Sequence variants of a minibinder against a HEPN domain protein

The target is a MAE-28990/MAE-18760-like HEPN domain-containing protein from Gammaproteobacteria.

Target sequence: MQIILDDLTEKKEELDGYLDLIDYLDSTTLLLNDKNDLFQVNSSLVKTVKGTVYLILYNLIESTMREAILVIHEKITSKNIKFDNLRAELKHKVLLRAKNDKIDMKKMIDNMSGNIATTLHKVSLNSKKLFSGNIDSEEIKKVGKIYGFSCETNYPKTKHGTDLTTVMRHRNDLAHGNKTFSSVGAEKSAIALRQLSNEVVAYIFEISDNIEDCIDNSSYLE

Starting binder sequence: MREIMEELRREFEAFVRRRGGNPSRDEVVDVLGAFADRANAALDDLMEAIDRSADDGDEDENERRRERNAREVFEIMMLLGEYAKRF

Backbone model:
């Protein structure tokens, strides 16, 4: 977990630097390069730069959450945890994954009996489908119920992760070309965008700490 | 749901008796795998019937029905796994 928290801190620093650039551009009409060339900063450019924050935020959310869950999977595999020792919700996920991956029912029954149960959950836990789709606070809560980590956070700082839905929707609109970067970037002021970004990062840090507690307490087990 | 599980229990016990109370593990896994296939197919048929009724306008109730059916598959699989552990 410490490597993941260090990476999250680095991503936060990159985000803060990008937000500082936005603040600078909001107060600037002309830039001068080393060759004394002038560049005019217009509002459409600033809006485009602001719109990109949602992609930076979604990358931070997805990479951190995916890698934190993979630590749980690594613990299960490295400790040779048996299927019978998994918490019930995680057993359900493993069986549903095996069914959806078209593993033979005979093999599923054999593996559940403890003969090669470790092999079954290793196969079912190696999927790229850690989340059912795009990631927001509701998806994180569903995953928390499966793996046994808390989704309780400090509400004043995190707003219960409600901003993640906004980030997800804007990222999808930008990625699919449904909206221009400038139209998305026009929605919020630089101050409001920084506040939303701080709330998102605080939420992800607290969920990551809760996942670390889950790992330390083996809460993914019965 | 309990009717399906009781029927499977009776069929499994009859299978064990036909093998003199001591079937091989491979035979047990084969039979229980076939039971799982039958139960899963019956529940998939029910899920298709629910999906056909999705245009009735109660999407939340249809989603709750899908979740219940997935849980039923899980419970059946856990039961069959417990039977397999005895051999």
């Amino acid at each position: 977990m410490q490597i993941i928290l260090d990476d999250l801190t680095e991503k936060k620093e990159e985000l803060d630097g990008y937000l500082d650039l936005i603040d600078y551009l909001d107060s600037t009409t002309l830039l001068l390069n080393d060759k004394n060339d002038l560049f005019q900063v217009n509002s459409s450019l600033v809006k485009t730069v602001k719109g990109t924050v949602y992609l930076i935020l979604y990358n931070l959310i997805e990479s951190t959450m995916r890698e934190a869950i993979l630590v749980i999977h690594e613990k299960i595999t490295s400790k040779n945890i048996k299927f019978d020792n998994l918490r019930a919700e995680l057993k359900h996920k493993v069986l549903l994954r095996a069914k959806n991956d078209k593993i033979d029912m005979k093999k599923m029954i054999d593996n559940m009996s403890g003969n090669i149960a470790t092999t079954l959950h290793k196969v079912s836990l190696n999927s790229k489908k850690l989340f059912s789709g795009n990631i927001d606070s509701e998806e994180i809560k569903k995953v928390g119920k499966i793996y046994g980590f808390s989704c309780e956070t400090n509400y004043p700082k995190t707003k219960h992760g409600t901003d993640l839905t906004t980030v997800m929707r804007h990222r999808n609109d930008l990625a699919h070309g449904n909206k221009t970067f400038s139209s998305v970037g026009a929605e919020k002021s630089a101050i409001a965008l920084r506040q939303l970004s701080n709330e998102v990062v605080a939420y992800i840090f607290e969920i990551s700490d809760n996942i670390e507690d889950c790992i330390d307490n083996s809460s993914y087990l019965e | 749901m309990r009717e399906i599980m009781e029927e499977l229990r009776r069929e499994f016990e009859a299978f064990v008796r036909r093998r003199g109370g001591n079937p091989s593990r491979d035979e047990v896994v084969d039979v229980l795998g076939a039971f799982a296939d039958r139960a899963n197919a019956a529940l998939d048929d029910l899920m298709e019937a629910i999906d056909r009724s999705a245009d009735d306008g109660d999407e939340d109730e249809n989603e709750r029905r899908r979740e219940r059916n997935a849980r039923e598959v899980f419970e059946i699989m856990m039961l069959l796994g417990e039977y397999a552990k005895r051999f």

All structures here are computed, so every effect on binding is a prediction rather than a measurement.

Round 1. The mutation is Arg25 to Val in the binder's second helix, and the predicted interaction with the target suffers. A long, positively charged side chain gives way to a short, branched hydrophobe. Neither the variant nor the starting design has a reliable placement on the target, so contacts cannot explain the difference. The starting design remains the reference, meaning the best design so far, on which each new variant is built.

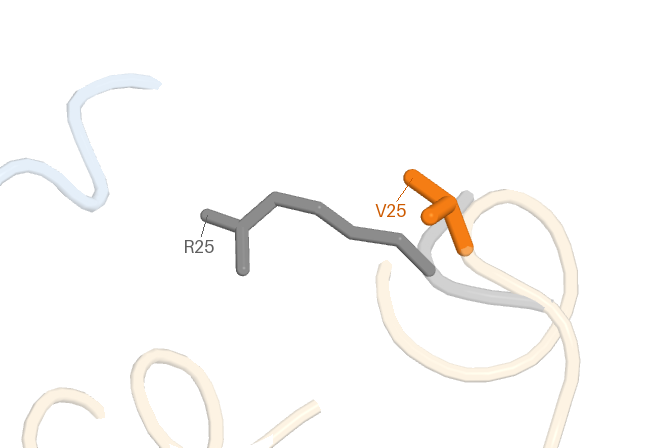
Binder Arg25 to Val, with the old binder overlaid on the new pose, the old side chain in gray and the new in orange; target residues, blue in close-ups, are too distant to appear here. Throughout, dashed lines are the polar contacts of just the one model drawn; the discussion ignores those that don't recur across predictions.

Round 2. Met77 to Arg, in the binder's third helix, is expected to weaken binding. It puts a charge where there was a flexible, nonpolar side chain. That could be costly if the position needs to be buried, but without a dependable pose this is only a guess.

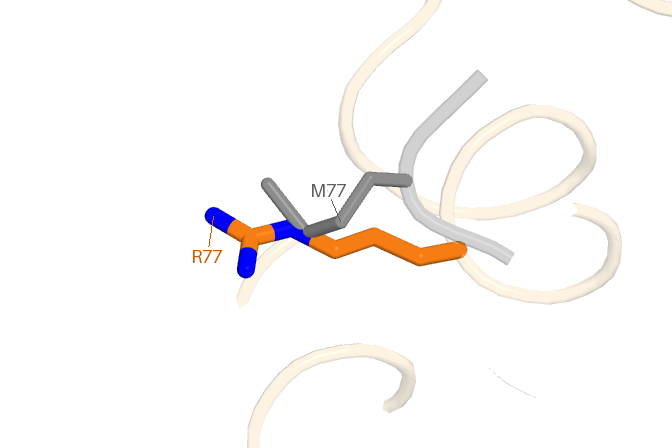
Binder Met77 to Arg, with the old binder overlaid on the new pose and no target residue near enough to draw.

Round 3. Carrying Asp44 to Asn in helix 2, the binder is predicted to bind worse than the reference. Asn keeps roughly the size and shape of Asp but is neutral, which suggests that the negative charge is useful. The docking is too uncertain in both designs to assign it a partner.

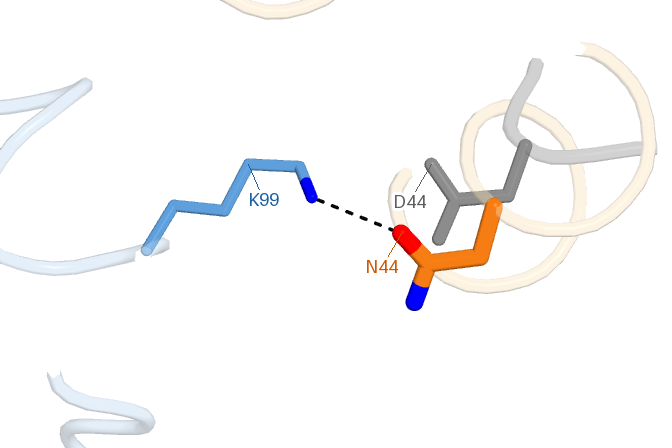
Binder Asp44 to Asn, shown with target Lys99.

Round 4. With Asn40 to Gln, also in helix 2, the modelled interaction suffers. The amide is retained but sits one methylene farther from the backbone. Reach or added flexibility may be responsible, though neither model offers trustworthy contacts to check.

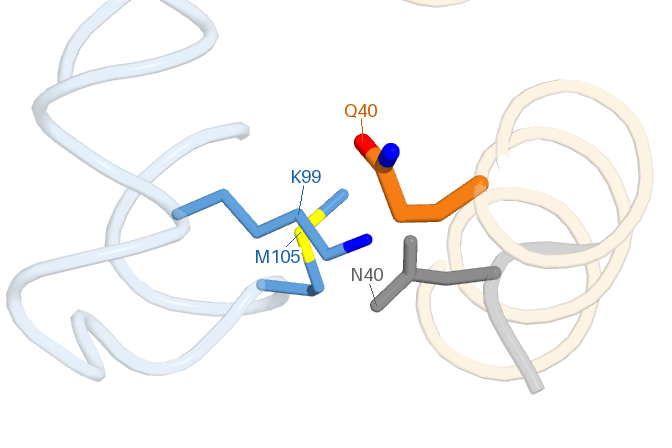
Binder Asn40 to Gln, shown with target Lys99 and Met105.

Round 5. Val29 to His, in helix 2, is expected to weaken binding. A small aliphatic group becomes a larger, more polar ring. The binder still finds no well-defined position on the target, leaving the structural cause open.

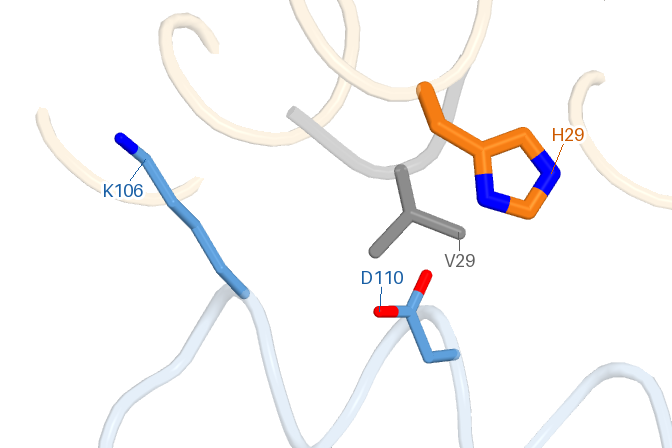
Binder Val29 to His, shown with target Lys106 and Asp110.

Round 6. With Phe74 to His in helix 3, the binder falls behind the reference in predicted binding. Both side chains are flat rings, but His is smaller and harder to pull out of water. Loss of hydrophobic surface is a plausible reason, inferred from chemistry alone because both poses are uncertain.

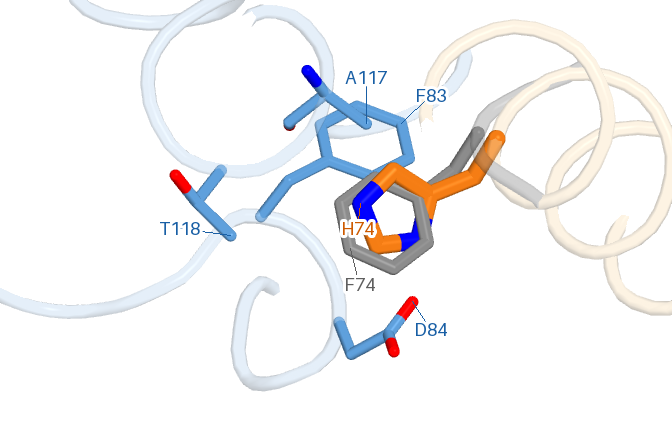
Binder Phe74 to His, with the old binder overlaid on the new pose near target Phe83, Asp84, Ala117 and Thr118.

Round 7. When the mutation is Arg25 to Ala in helix 2, the computed interaction suffers. Ala suits a helix much better than Val does, yet both rank below Arg. The common factor may be the loss of Arg's charge and reach, although these models cannot say what it would touch.

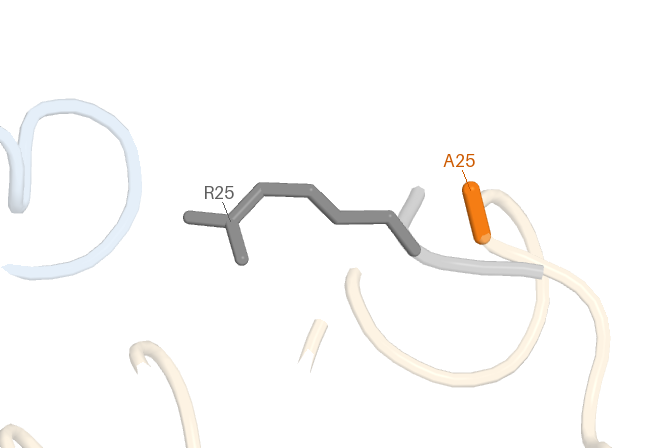
Binder Arg25 to Ala, with the old binder overlaid on the new pose and no target residue within drawing range.

Round 8. Leu80 to Val, in helix 3, is expected to reduce binding. The position stays hydrophobic, but Val is shorter and branches next to the backbone, which helices tolerate less well. Either property could matter, and the unresolved docking does not separate them.

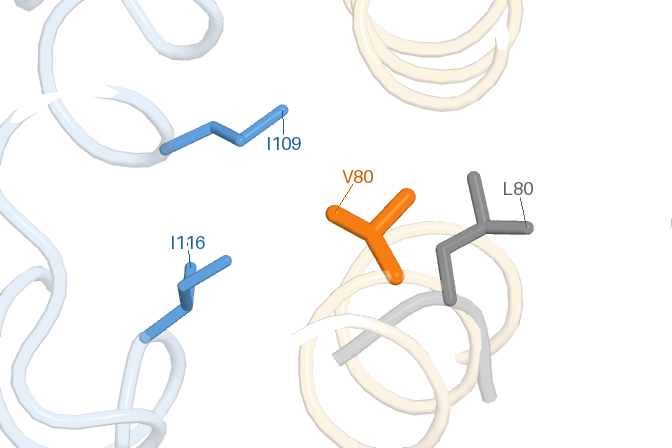
Binder Leu80 to Val, with the old binder overlaid on the new pose near target Ile109 and Ile116.

Round 9. Carrying Lys85 to Gln near the end of helix 3, the binder is modelled as binding worse than the reference. Gln is still long and polar but cannot form a salt bridge. This points tentatively to a role for the positive charge, with no firm pose to confirm it.

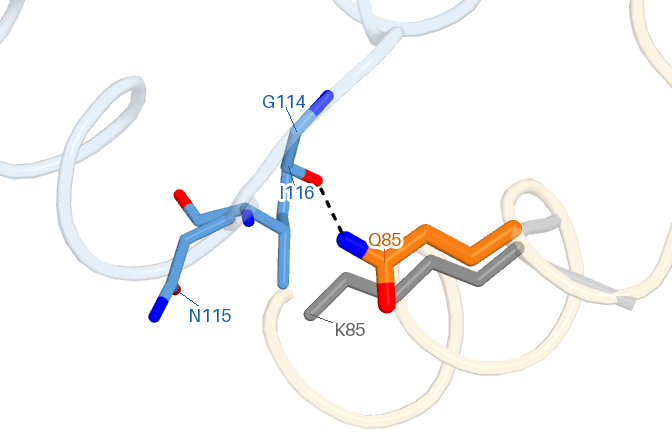
Binder Lys85 to Gln, with the old binder overlaid on the new pose near target Gly114, Asn115 and Ile116.

Round 10. For Val29 to Lys in helix 2, the predicted interaction suffers. Like His, Lys adds both size and polarity here, and it too leaves the binder's placement unsettled. The starting design is still the reference.

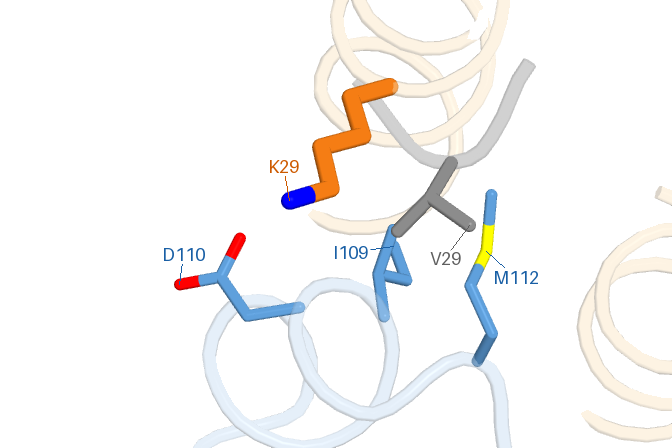
Binder Val29 to Lys, with the old binder overlaid on the new pose near target Ile109, Asp110 and Met112.

Round 11. Val29 to Leu, in helix 2, is expected to improve binding. The binder now adopts a well-defined pose, with Leu29 resting against target Lys106 and Asp110, about one helical turn apart. Charged residues have nonpolar carbons behind their tips, and a hydrophobic side chain can lie along these. Leu probably supplies reach that Val lacks without the polar groups of His or Lys. The mutation is kept, and this variant becomes the reference.

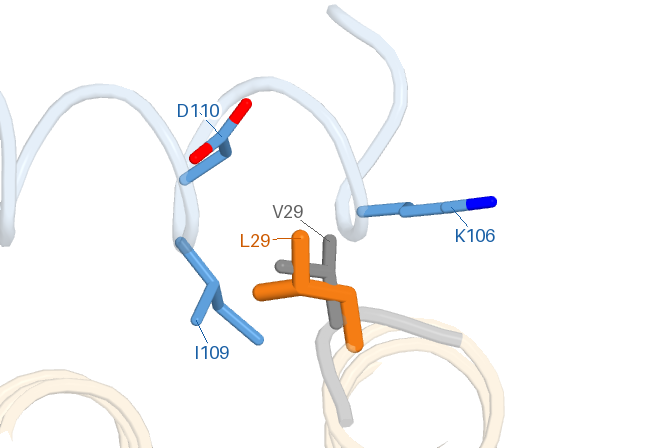
Binder Val29 to Leu, shown with target Lys106, Ile109 and Asp110.

Round 12. With Ala84 to Tyr added in helix 3, the binder is predicted to bind far worse than the reference. Ala84 only grazes target Ile109, and with Tyr in its place the model loses its defined pose. A light contact need not mean there is a cavity to fill: the likely reading is that a bulky ring has no room here. Ala84 stays.

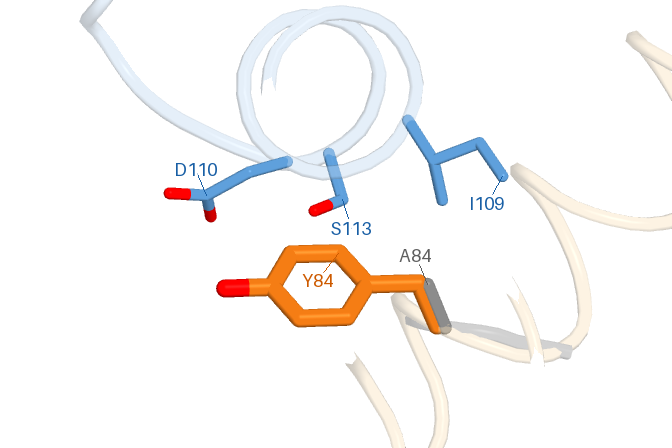
Binder Ala84 to Tyr, with the variant overlaid on the reference pose near target Ile109, Asp110 and Ser113.

Round 13. On mutating Lys85 to Ser in helix 3, the modelled interaction suffers badly. In the reference, Lys85 forms a salt bridge with target Asp84 and lies against target Ser113. Ser is short and uncharged, and the variant no longer docks convincingly. Losing the ion pair is a reasonable explanation, and would also fit the earlier result with Gln.

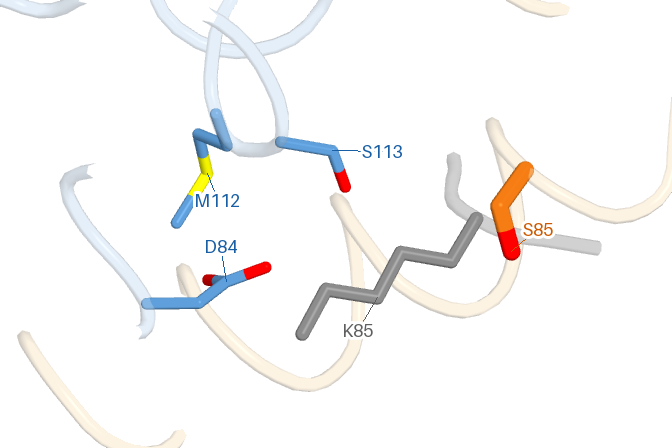
Binder Lys85 to Ser, shown with target Asp84, Met112 and Ser113.

Round 14. Lys85 to Glu is expected to weaken binding greatly. In the reference pose, it would place a carboxylate near target Asp84, presumably turning attraction into repulsion, and the variant has no reliable pose of its own. Gln, Ser and Glu differ in size, but all remove the positive charge. The reference keeps Lys85.

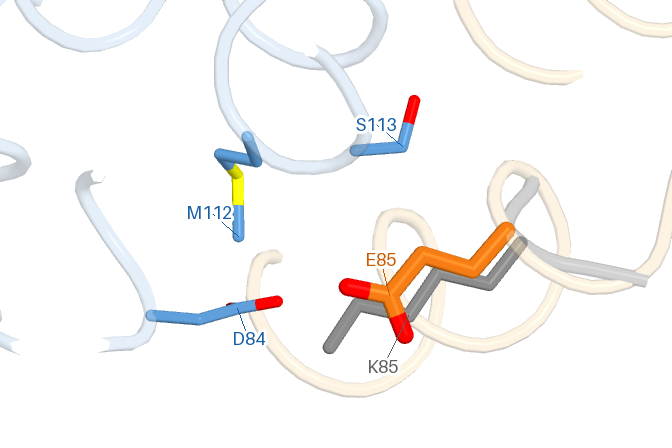
Binder Lys85 to Glu, with the variant overlaid on the reference pose near target Asp84, Met112 and Ser113.

Round 15. Carrying Ala70 to Ser in helix 3, the binder is predicted to bind far better than the reference. Ala70 has a backbone hydrogen bond to target His92 and touches target Leu96. Ser70 trades these for a side-chain hydrogen bond to His92, whose imidazole is a natural partner for a small hydroxyl. Contacts also shift elsewhere: binder Leu43 now meets target Lys99, and binder Met78 meets target Lys91. Meanwhile, binder Val73 loses contact with target Lys99, and binder Met77 with target Met105 and Ile109. The gain may therefore reflect a reseating of the helices as well as the new bond. Ser70 joins Leu29 in the reference.

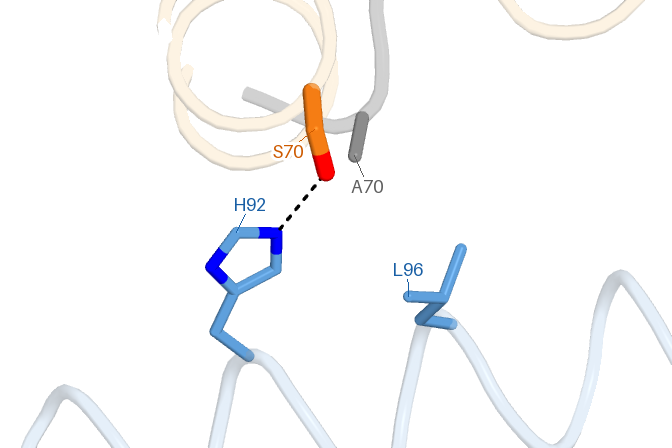
Binder Ala70 to Ser, shown with target His92 and Leu96.

Round 16. With Val73 to Trp in helix 3, the computed interaction benefits. Val73 makes no consistent contact with the target in the reference, whereas Trp73 reaches target His92, Leu95, Leu96 and Lys99. The broad indole seems well suited to covering two leucines, a histidine ring and the aliphatic stem of a lysine. Binder Ser70 also gains a backbone hydrogen bond to target His92. Trp73 is carried forward.

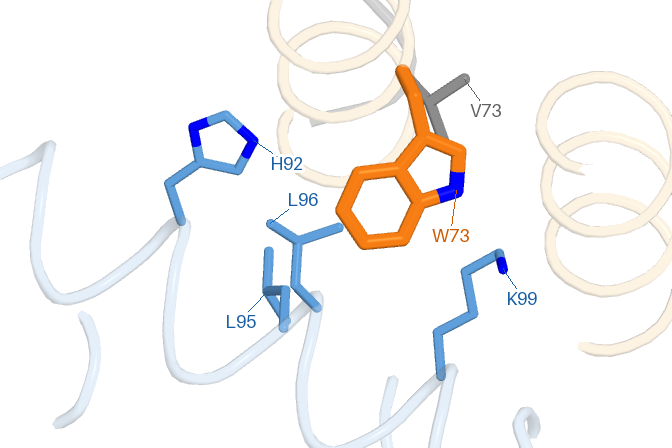
Binder Val73 to Trp, shown with target His92, Leu95, Leu96 and Lys99.

The best design of the series combines Val29 to Leu, Ala70 to Ser and Val73 to Trp. It ranks far above the start in predicted binding, and its interface is modelled with confidence.

Final binder sequence: MREIMEELRREFEAFVRRRGGNPSRDEVLDVLGAFADRANAALDDLMEAIDRSADDGDEDENERRRERNSREWFEIMMLLGEYAKRF

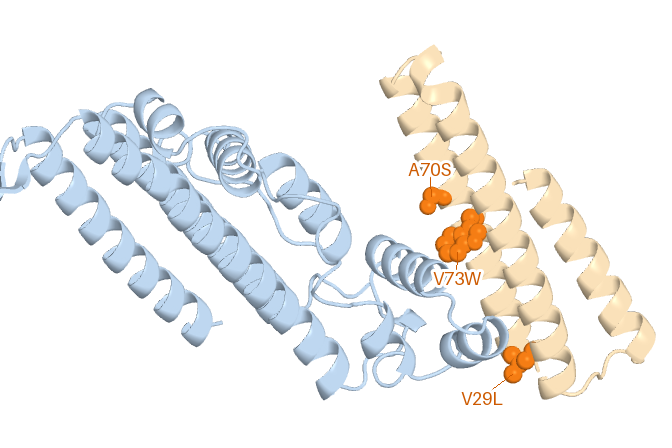
The whole final complex, with the target in pale blue, the binder in pale orange and the side chains that differ from the start as orange spheres.

For this target, the predictions favor two binder helices that cover a helical surface with nonpolar side chains and pair with the charges around it. On binder helix 3, that means a small hydrogen-bonding residue at position 70 for target His92, and a large aromatic at 73 over target Leu95 and Leu96. In the final model, binder Phe74 extends this patch across target Lys91, His92 and Leu95, while binder Met78 meets target Phe83 and Lys91. Farther along, the preferred binder residues are Leu80 against target Ile109, a small Ala84, and a positive Lys85 for target Asp84.

On binder helix 2, the predictions favor a medium-sized aliphatic residue at 29, where Leu lies against target Lys106, Ile109 and Asp110. Binder Arg25 pairs with target Asp110, and binder Asp44 with target Lys99, which also touches binder Asn40 and Leu43. These final contacts may explain the losses at 25, 40, 44, 74 and 80, though those variants had uncertain poses. Binder Asp26 and Asp30 form salt bridges with target Lys106, and binder Leu32 and Ala36 cover target Ile109, but no mutation tests those roles.

The predictions argue against removing the binder's charges at 25, 44 or 85, putting His or Lys at 29, and placing His at 74 or Arg at 77. They also disfavor lengthening Asn40, shortening Leu80 or introducing a bulky ring at 84. Added bulk appears most useful where a short side chain falls shy of a surface it could cover, as at 29 and 73.